# Tuning a nanobody against ribosomal protein bS20

The starting design is a 121-residue nanobody sitting against a helical, lysine-rich face of small ribosomal subunit protein bS20 from Petrotogaceae. Nobody has measured binding here: all structures and outcomes are computed predictions.

Target: MPNKKSAEKRVRQSEQRRQKNRGYQKRIKEISKEIDKKIHENAEREELMQLLSKSFKIIDTAKSHGAVHKNYAARKKSKLHLKVKKYLGEMAPESSPVNE

Starting nanobody: QVQLVETGGGLVQPGGSLRLSCTASGYTSEDDFDNWVRQAPGKGLEWLSGIFASSRYAYYVDSVKGRFTISRDNAKNTLYLQMNSLQPDDTAVYFCARDDDDGDGFEFDYWGQGTQVTVSS

Co-folded model of the target and the binder:
């Protein structure tokens, strides 16, 4: 009987954490899809760079709240950045270090 | 179904170099994102760098920036990691992993078995 109340509290708290994490992850999915959509619509450089900057803020916020691991955050930011740069034709001319 | 196989690991002295290869069997899309990830003894996974099949450029985590170079030979369907100025802290099992564009991107869809790199005197 006493252990049942403690287990029910832990289940409730774990579910609340999962719902919050899904919210952060949903925002990452939404901004990723928006970037893809704007690339498909031939959006201008300024709009895409603003979306990219917004995506970095969303991803970093999700990481700081523990909703995504730092490995995922680094990978996703790199992937979105490269996708936008490929579309814009702005690839780095050599393998230079990047401050990120 | 895609299979990834890593080769090129081994024992090297500090300051030395190694080149890892990861050959994919099966189809590769230009939207596939191929990555190098490592796991040092007693530690978790560390993402190092990733590259699209259609791209020649990449970003790197700070710990390897300037020392490691990811590249790809699309004719051979092979991903490379050139590792220079190796230090003992680079000792790890190195994996290649693929993230295709169909998923939400939170997990890798394919993993290789890994190759051991040991940097020791």
């Amino acid at each position: 009987m006493p252990n049942k109340k403690s287990a029910e509290k832990r289940v409730r708290q774990s579910e609340q954490r999962r719902q919050k994490n899904r919210g952060y992850q949903k925002r990452i999915k939404e901004i990723s899809k928006e970037i893809d959509k704007k690339i498909h619509e031939n959006a201008e450089r300024e709009e895409l760079m603003q979306l990219l900057s917004k995506s970095f803020k969303i991803i970093d916020t999700a990481k700081s709240h523990g909703a995504v691991h730092k490995n995922y955050a680094a990978r996703k930011k790199s992937k979105l950045h490269l996708k936008v740069k490929k579309y814009l034709g702005e690839m780095a001319p050599e393998s230079s270090p990047v401050n990120e | 179904q895609v299979q990834l196989v890593e080769t090129g690991g081994g024992l090297v002295q500090p300051g030395g170099s190694l080149r890892l290869s990861c050959t994919a069997s099966g189809y590769t899309s230009e939207d596939d994102f191929d990555n190098w990830v490592r796991q040092a003894p007693g530690k978790g996974l560390e993402w190092l760098s990733g590259i699209f099949a259609s791209s020649r450029y990449a970003y790197y985590v700070d710990s390897v920036k300037g020392r490691f170079t990811i590249s790809r030979d699309n004719a051979k369907n092979t991903l490379y990691l050139q590792m220079n100025s190796l230090q003992p802290d680079d000792t790890a099992v190195y994996f290649c992993a693929r993230d295709d564009d169909d998923g939400d991107g939170f997990e890798f869809d394919y993993w290789g078995q890994g190759t051991q790199v040991t940097v020791s005197s």

Numbering runs sequentially along each chain, with no antibody scheme. The binder's F33, W47, F52 and Y59 line the target helix from N71 to K83. In CDR3, F106 reaches target Q25, K29, V68 and Y72, while D99, D101 and D104 pair with basic side chains. Each step mutates the parent, meaning the best design so far.

## Step 1: D101W/D104E

Binder D101 and D104 form salt bridges with target K83 and K29, respectively. Going by the prediction, the D101W/D104E variant probably binds far less strongly. The model cannot place it reliably. Disturbed charge pairing or the added bulk could be responsible, but the two mutations cannot be separated.

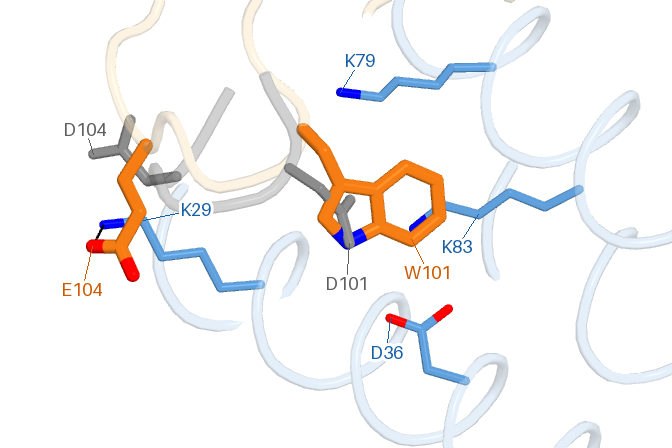
D101W/D104E near target K29 and K83, with old side chains gray, new ones orange and target residues blue. These views use one predicted model apiece and draw its polar contacts as dashes; some don't hold up in repeat predictions, and the text doesn't count them.

## Step 2: F52W

In CDR2, F52 rests against target K79, L82 and K83. Assessed against the target, F52W shows a large predicted loss in affinity. No convincing binding mode emerges, perhaps because the bigger indole does not fit between these side chains.

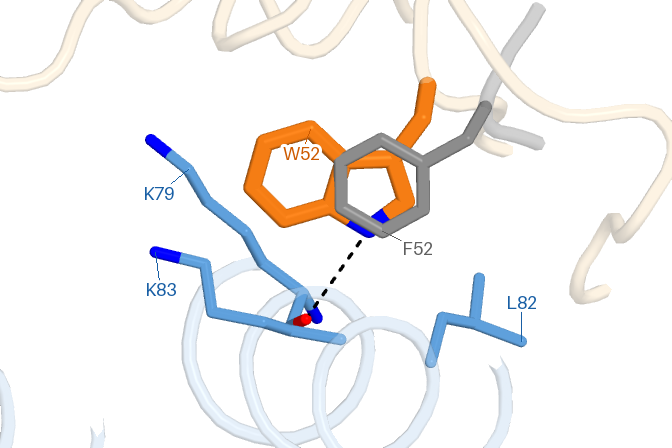
F52W beside target K79, L82 and K83.

## Step 3: D101E

This lengthens the CDR3 acid that pairs with target K83. With D101E applied, modelled binding is roughly maintained, and the parent stays. E101 has no lasting target contact, which suggests the salt bridge is dispensable.

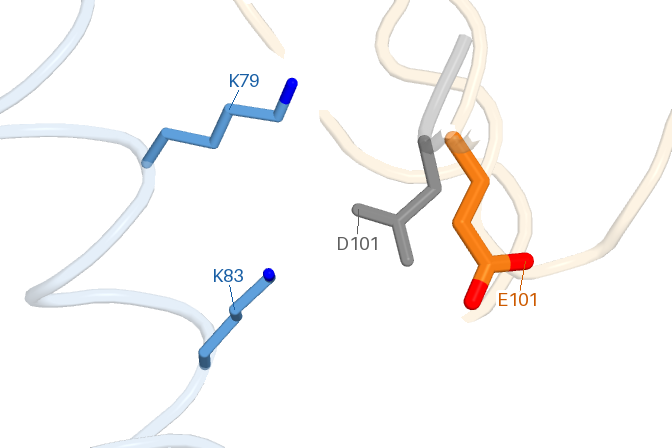
D101E with target K79 and K83.

## Step 4: S54W/D100Q

S54 in CDR2 hydrogen-bonds to target K86, and D100 in CDR3 grazes target K79. From what the model says, S54W/D100Q likely enhances binding, so it becomes the parent.

W54 lies against target L82, K83 and K86, binder Y57 picks up target K85, and Q100 makes no persistent contact. The salt bridges from binder D101 and D104 disappear. Lysines have long hydrocarbon stems, and covering them with an indole may outweigh those losses, though this pair alone cannot assign credit.

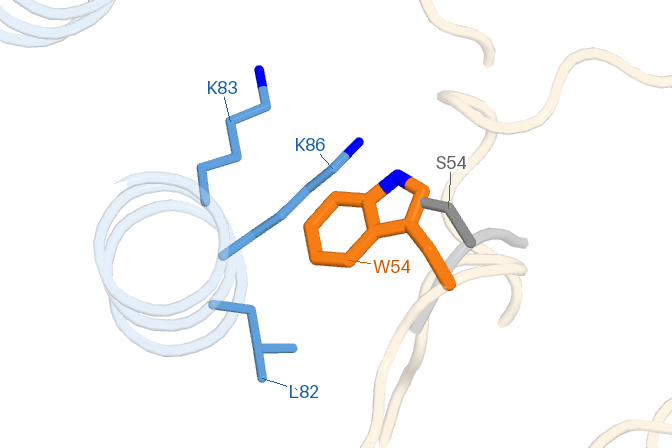
S54W with target L82, K83 and K86.

## Step 5: W54S

This keeps Q100 but removes the indole touching target L82, K83 and K86. Note that W54S weakens predicted affinity. Serine only brushes target K86, while binder F106 trades its backbone hydrogen bond to target R75 for contact with target V68. The tryptophan itself evidently contributes, and it stays.

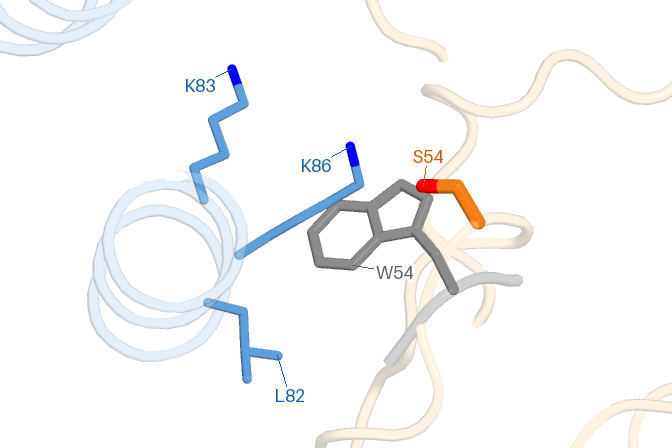
W54S beside target L82, K83 and K86.

## Step 6: D99Q/F108W

In CDR3, D99 bridges to target R75 and K79, and F108 leans on that same arginine. The D99Q/F108W change seems to hurt badly in the model. The nanobody docks differently, with Q99 hydrogen-bonding to target Q16 and K20 and W108 against target V11, Q13 and Q16. The original site has plausibly lost an anchor.

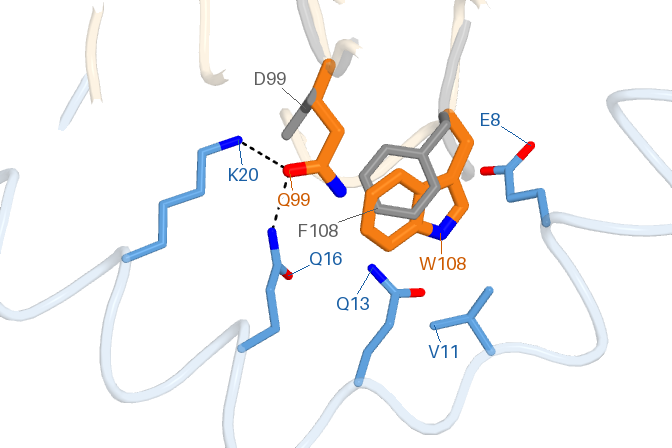
D99Q/F108W with target V11, Q13, Q16 and K20.

## Step 7: F52L/W54S

Together, these CDR2 rings cover target K79, L82, K83 and K86. The F52L/W54S variant is expected to bind much less strongly. Its placement is uncertain, possibly because too little nonpolar surface remains around target L82. Leucine's own effect is not isolated.

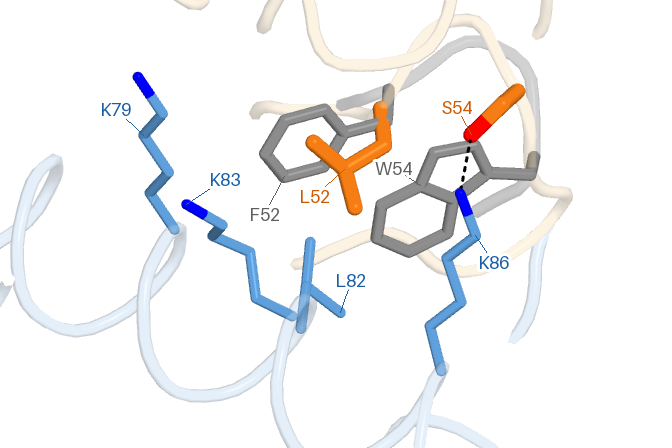
F52L/W54S with target K79, L82, K83 and K86.

## Step 8: D99F

Here the binder's salt-bridge partner for target R75 and K79 changes alone. Set against the target, D99F gives a steep drop in computed affinity. There is no trustworthy complex to inspect, but both D99 replacements remove the charge, consistent with a need for an acid here.

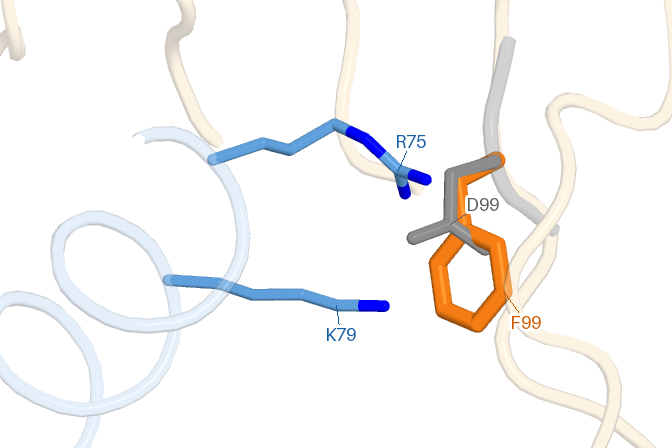
D99F overlaid beside target R75 and K79.

## Step 9: F33W

F33 in CDR1 nestles against target R75, K79 and L82. With F33W applied, predicted binding is sharply reduced. The model settles on no clear arrangement, so this central spot may lack room for a larger ring.

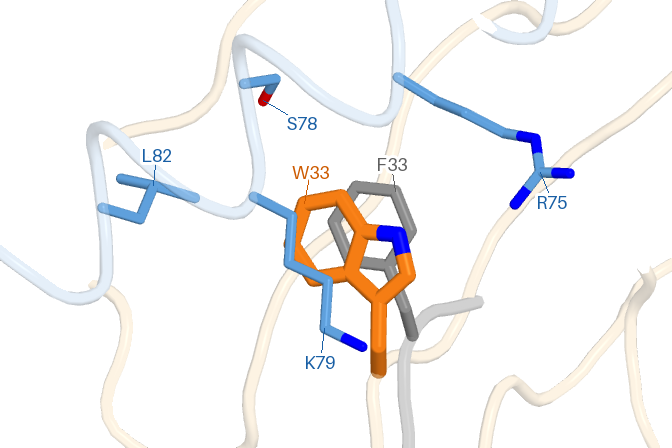
F33W among target R75, S78, K79 and L82.

## Step 10: W54S/F106E

Binder W54 covers target L82, K83 and K86, while F106 contacts target Q25, K29 and Y72. The model says W54S/F106E likely diminishes binding greatly.

The nanobody shifts, and its F33 leaves target R75. S54 hydrogen-bonds to target K86, and E106 touches target V68 and Y72 while keeping the backbone bond to R75. Losing two aromatic surfaces probably costs more than these contacts return.

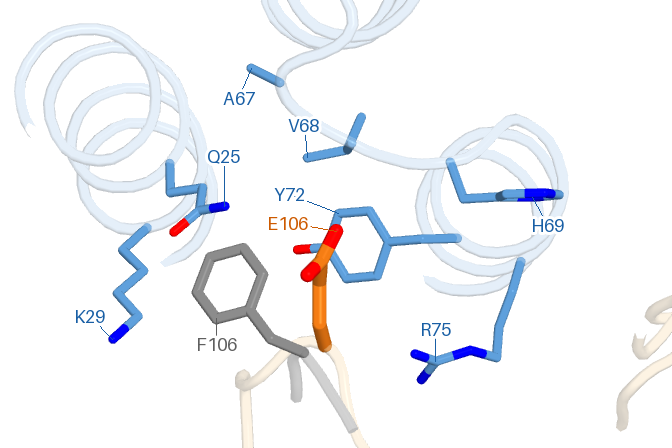
F106E with target Q25, K29, V68, Y72 and R75.

## Step 11: F33N/Y57E

Binder F33 sits on target R75, K79 and L82, and Y57 in CDR2 meets target K85. For F33N/Y57E, note a much weaker predicted affinity. No dependable docking results. Stripping out the central ring is a plausible cause, although Y57E may share the blame.

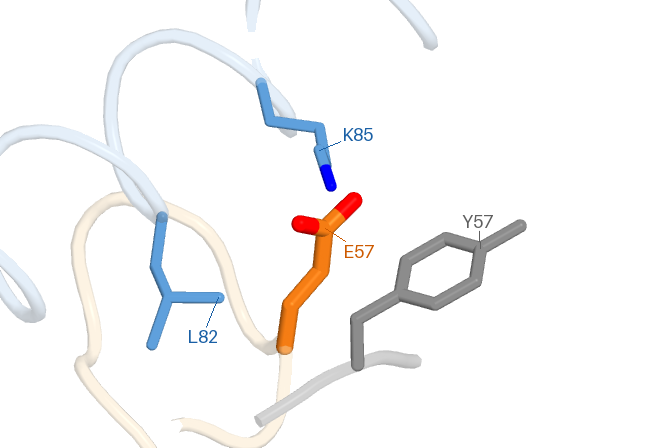
Y57E overlaid near target L82 and K85.

## Step 12: Y59E

Y59 in CDR2 lies along target S78, H81 and L82, hydrogen-bonding to the histidine. The Y59E change seems to help modelled binding, and it joins the parent.

E59 hydrogen-bonds to both target S78 and H81 and still rests against H81. A carboxylate can accept bonds from both polar side chains, which may suit this patch better than a ring does. The target's positive charge could also favor it.

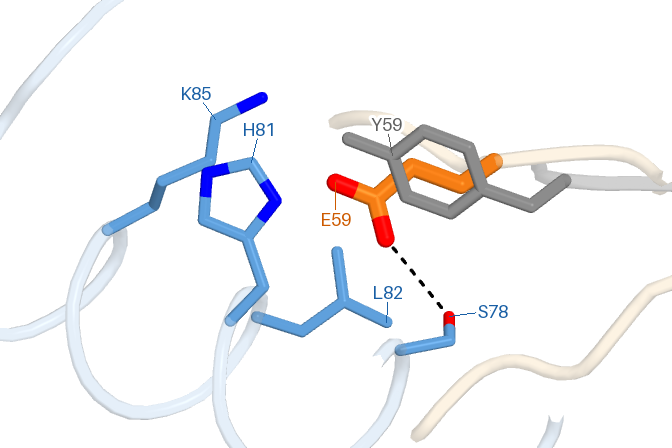
Y59E with target S78, H81, L82 and K85.

## Step 13: A58D

A58, next door in CDR2, has no stable target contact. Evaluated in the complex, A58D brings a large predicted loss in affinity.

D58 just skims target L82, and the binder moves. Despite new contacts at target L82 and K86, binder F33, W47 and W54 lose their packing against target R75, N71 and L82, respectively. Alanine may be supporting the loop's shape.

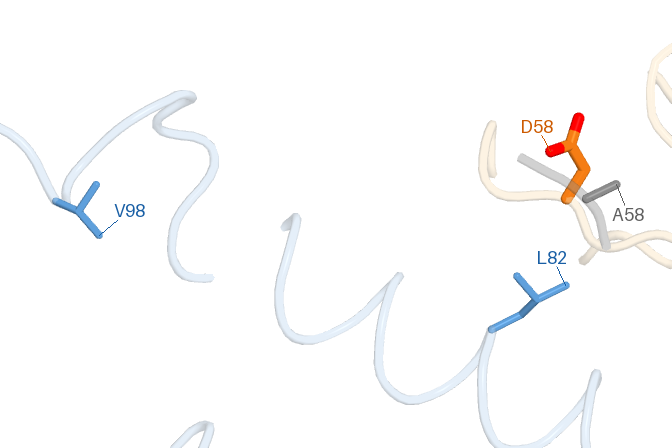
A58D with target L82 and V98.

## Step 14: F33E/S55H

Binder F33 contacts target R75, K79 and L82, and S55 in CDR2 lightly touches that leucine. With F33E/S55H applied, binding is expected to fall steeply. The model finds no reliable fit. An acid may be a poor substitute for the ring even beside basic residues, though S55H clouds that reading.

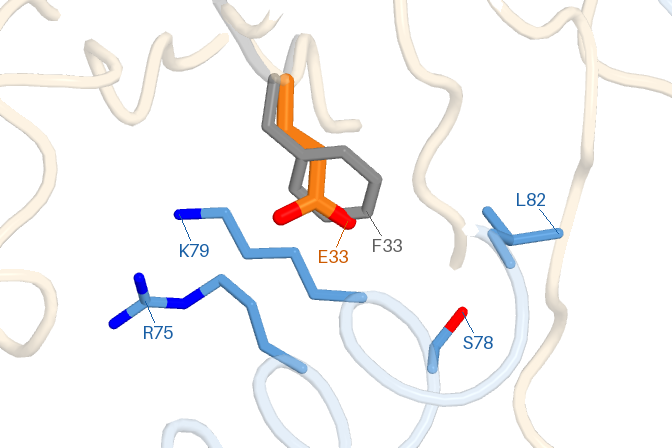
F33E overlaid among target R75, K79 and L82.

## Step 15: W54S

The indole over target L82, K83 and K86 is removed again, now with E59 in the binder. According to the model, W54S likely diminishes binding by a wide margin.

S54 hydrogen-bonds to target K86, but the nanobody slides, losing packing at target R75 and N71 and the bond from its E59 to target S78. Tryptophan may help hold the whole interface in register.

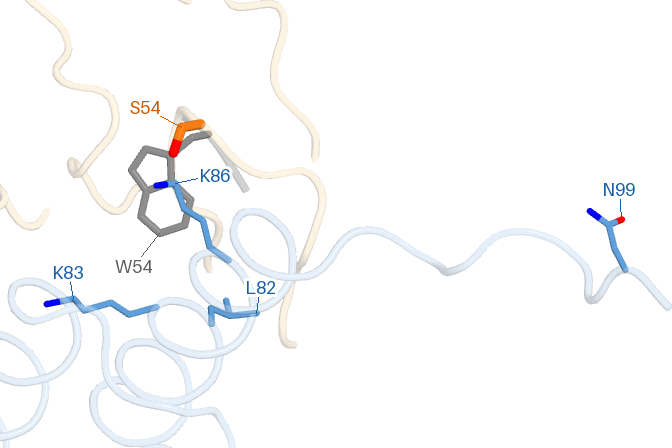
W54S near target L82, K83 and K86.

## Step 16: R56G/Y57H

These CDR2 residues make only glancing contacts, R56 with target V98 and Y57 with target L82 and K85. Note that R56G/Y57H greatly weakens computed affinity. The complex is poorly defined, and such light contacts do not explain why. Glycine might loosen the loop.

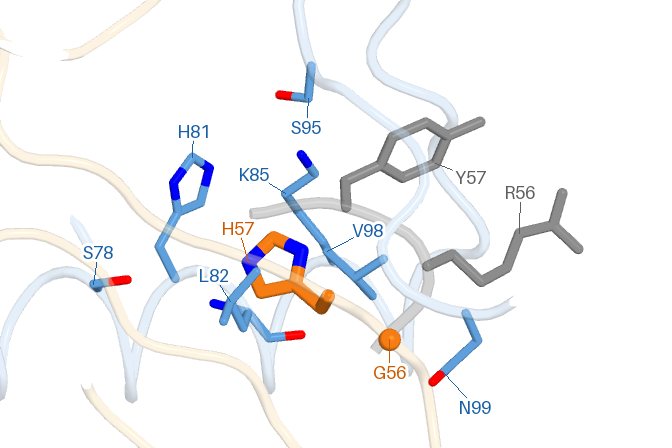
R56G/Y57H overlaid near target L82, K85 and V98.

## Step 17: R56F

Now binder R56, at the edge of target V98, changes alone. The R56F variant probably binds far less strongly, by the model's estimate. It has no well-defined position on the target, and the contacts offer no explanation.

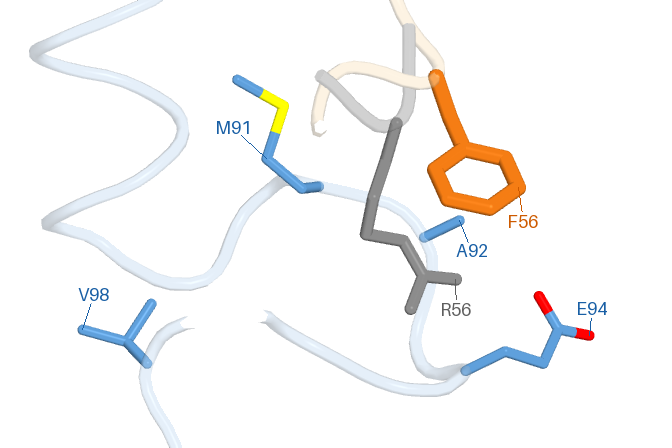
R56F with target M91, E94 and V98.

## Step 18: F52M/F106E

Binder F52 meets target K79, L82 and K83, while F106 meets target Q25, K29 and Y72. Modelled against the target, F52M/F106E shows a large loss in affinity. No credible docking remains, perhaps because two separate patches lose their rings at once.

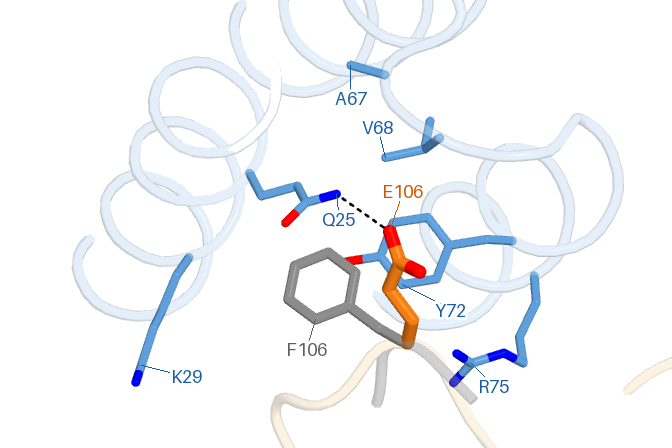
F106E beside target Q25, K29, V68 and Y72.

## Step 19: F52Y

This adds a hydroxyl to the binder ring facing target K79, L82 and K83. With F52Y applied, predicted binding is greatly reduced, and the parent stays. Tyrosine keeps the same neighbors, but the binder shifts and its E59 loses the bond to target S78. The site may be too snug for even one extra oxygen.

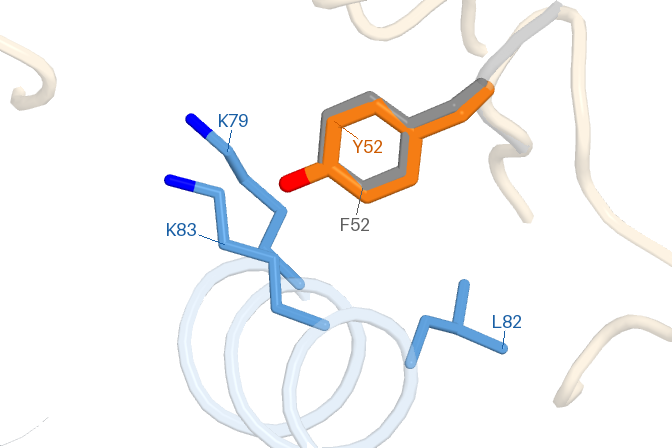
F52Y with target K79, L82 and K83.

## What this target wants

The best design is S54W/Y59E/D100Q, from step 12. It is predicted to bind far better than the start, with moderate confidence in the interface.

Final nanobody: QVQLVETGGGLVQPGGSLRLSCTASGYTSEDDFDNWVRQAPGKGLEWLSGIFAWSRYAEYVDSVKGRFTISRDNAKNTLYLQMNSLQPDDTAVYFCARDQDDGDGFEFDYWGQGTQVTVSS

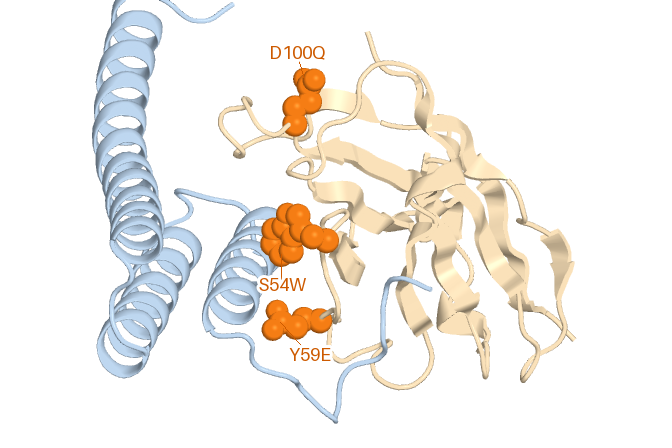
The final complex, with the target pale blue, the binder pale orange and the S54W/Y59E/D100Q side chains as orange spheres.

The predictions favor aromatic cover over target L82 and the stems of the surrounding basic residues: phenylalanine at binder positions 33 and 52, and tryptophan at 54. Binder F106 covers the patch around target Y72 and F108 rests on target R75, though neither is mutated alone. Framework L45 and W47, both untested, make backbone bonds to target N71.

Acids are favored where they have specific partners: binder D99 with target R75 and K79, and binder E59 with target S78 and H81. The salt bridges from binder D101 and D104 look expendable, and Q100 has no demonstrated benefit.

On the binder, the predictions argue against enlarging F33 or F52, returning W54 to serine, or adding acids simply because the target is basic. They also favor keeping R56 and A58, which appear to matter despite hardly meeting the target.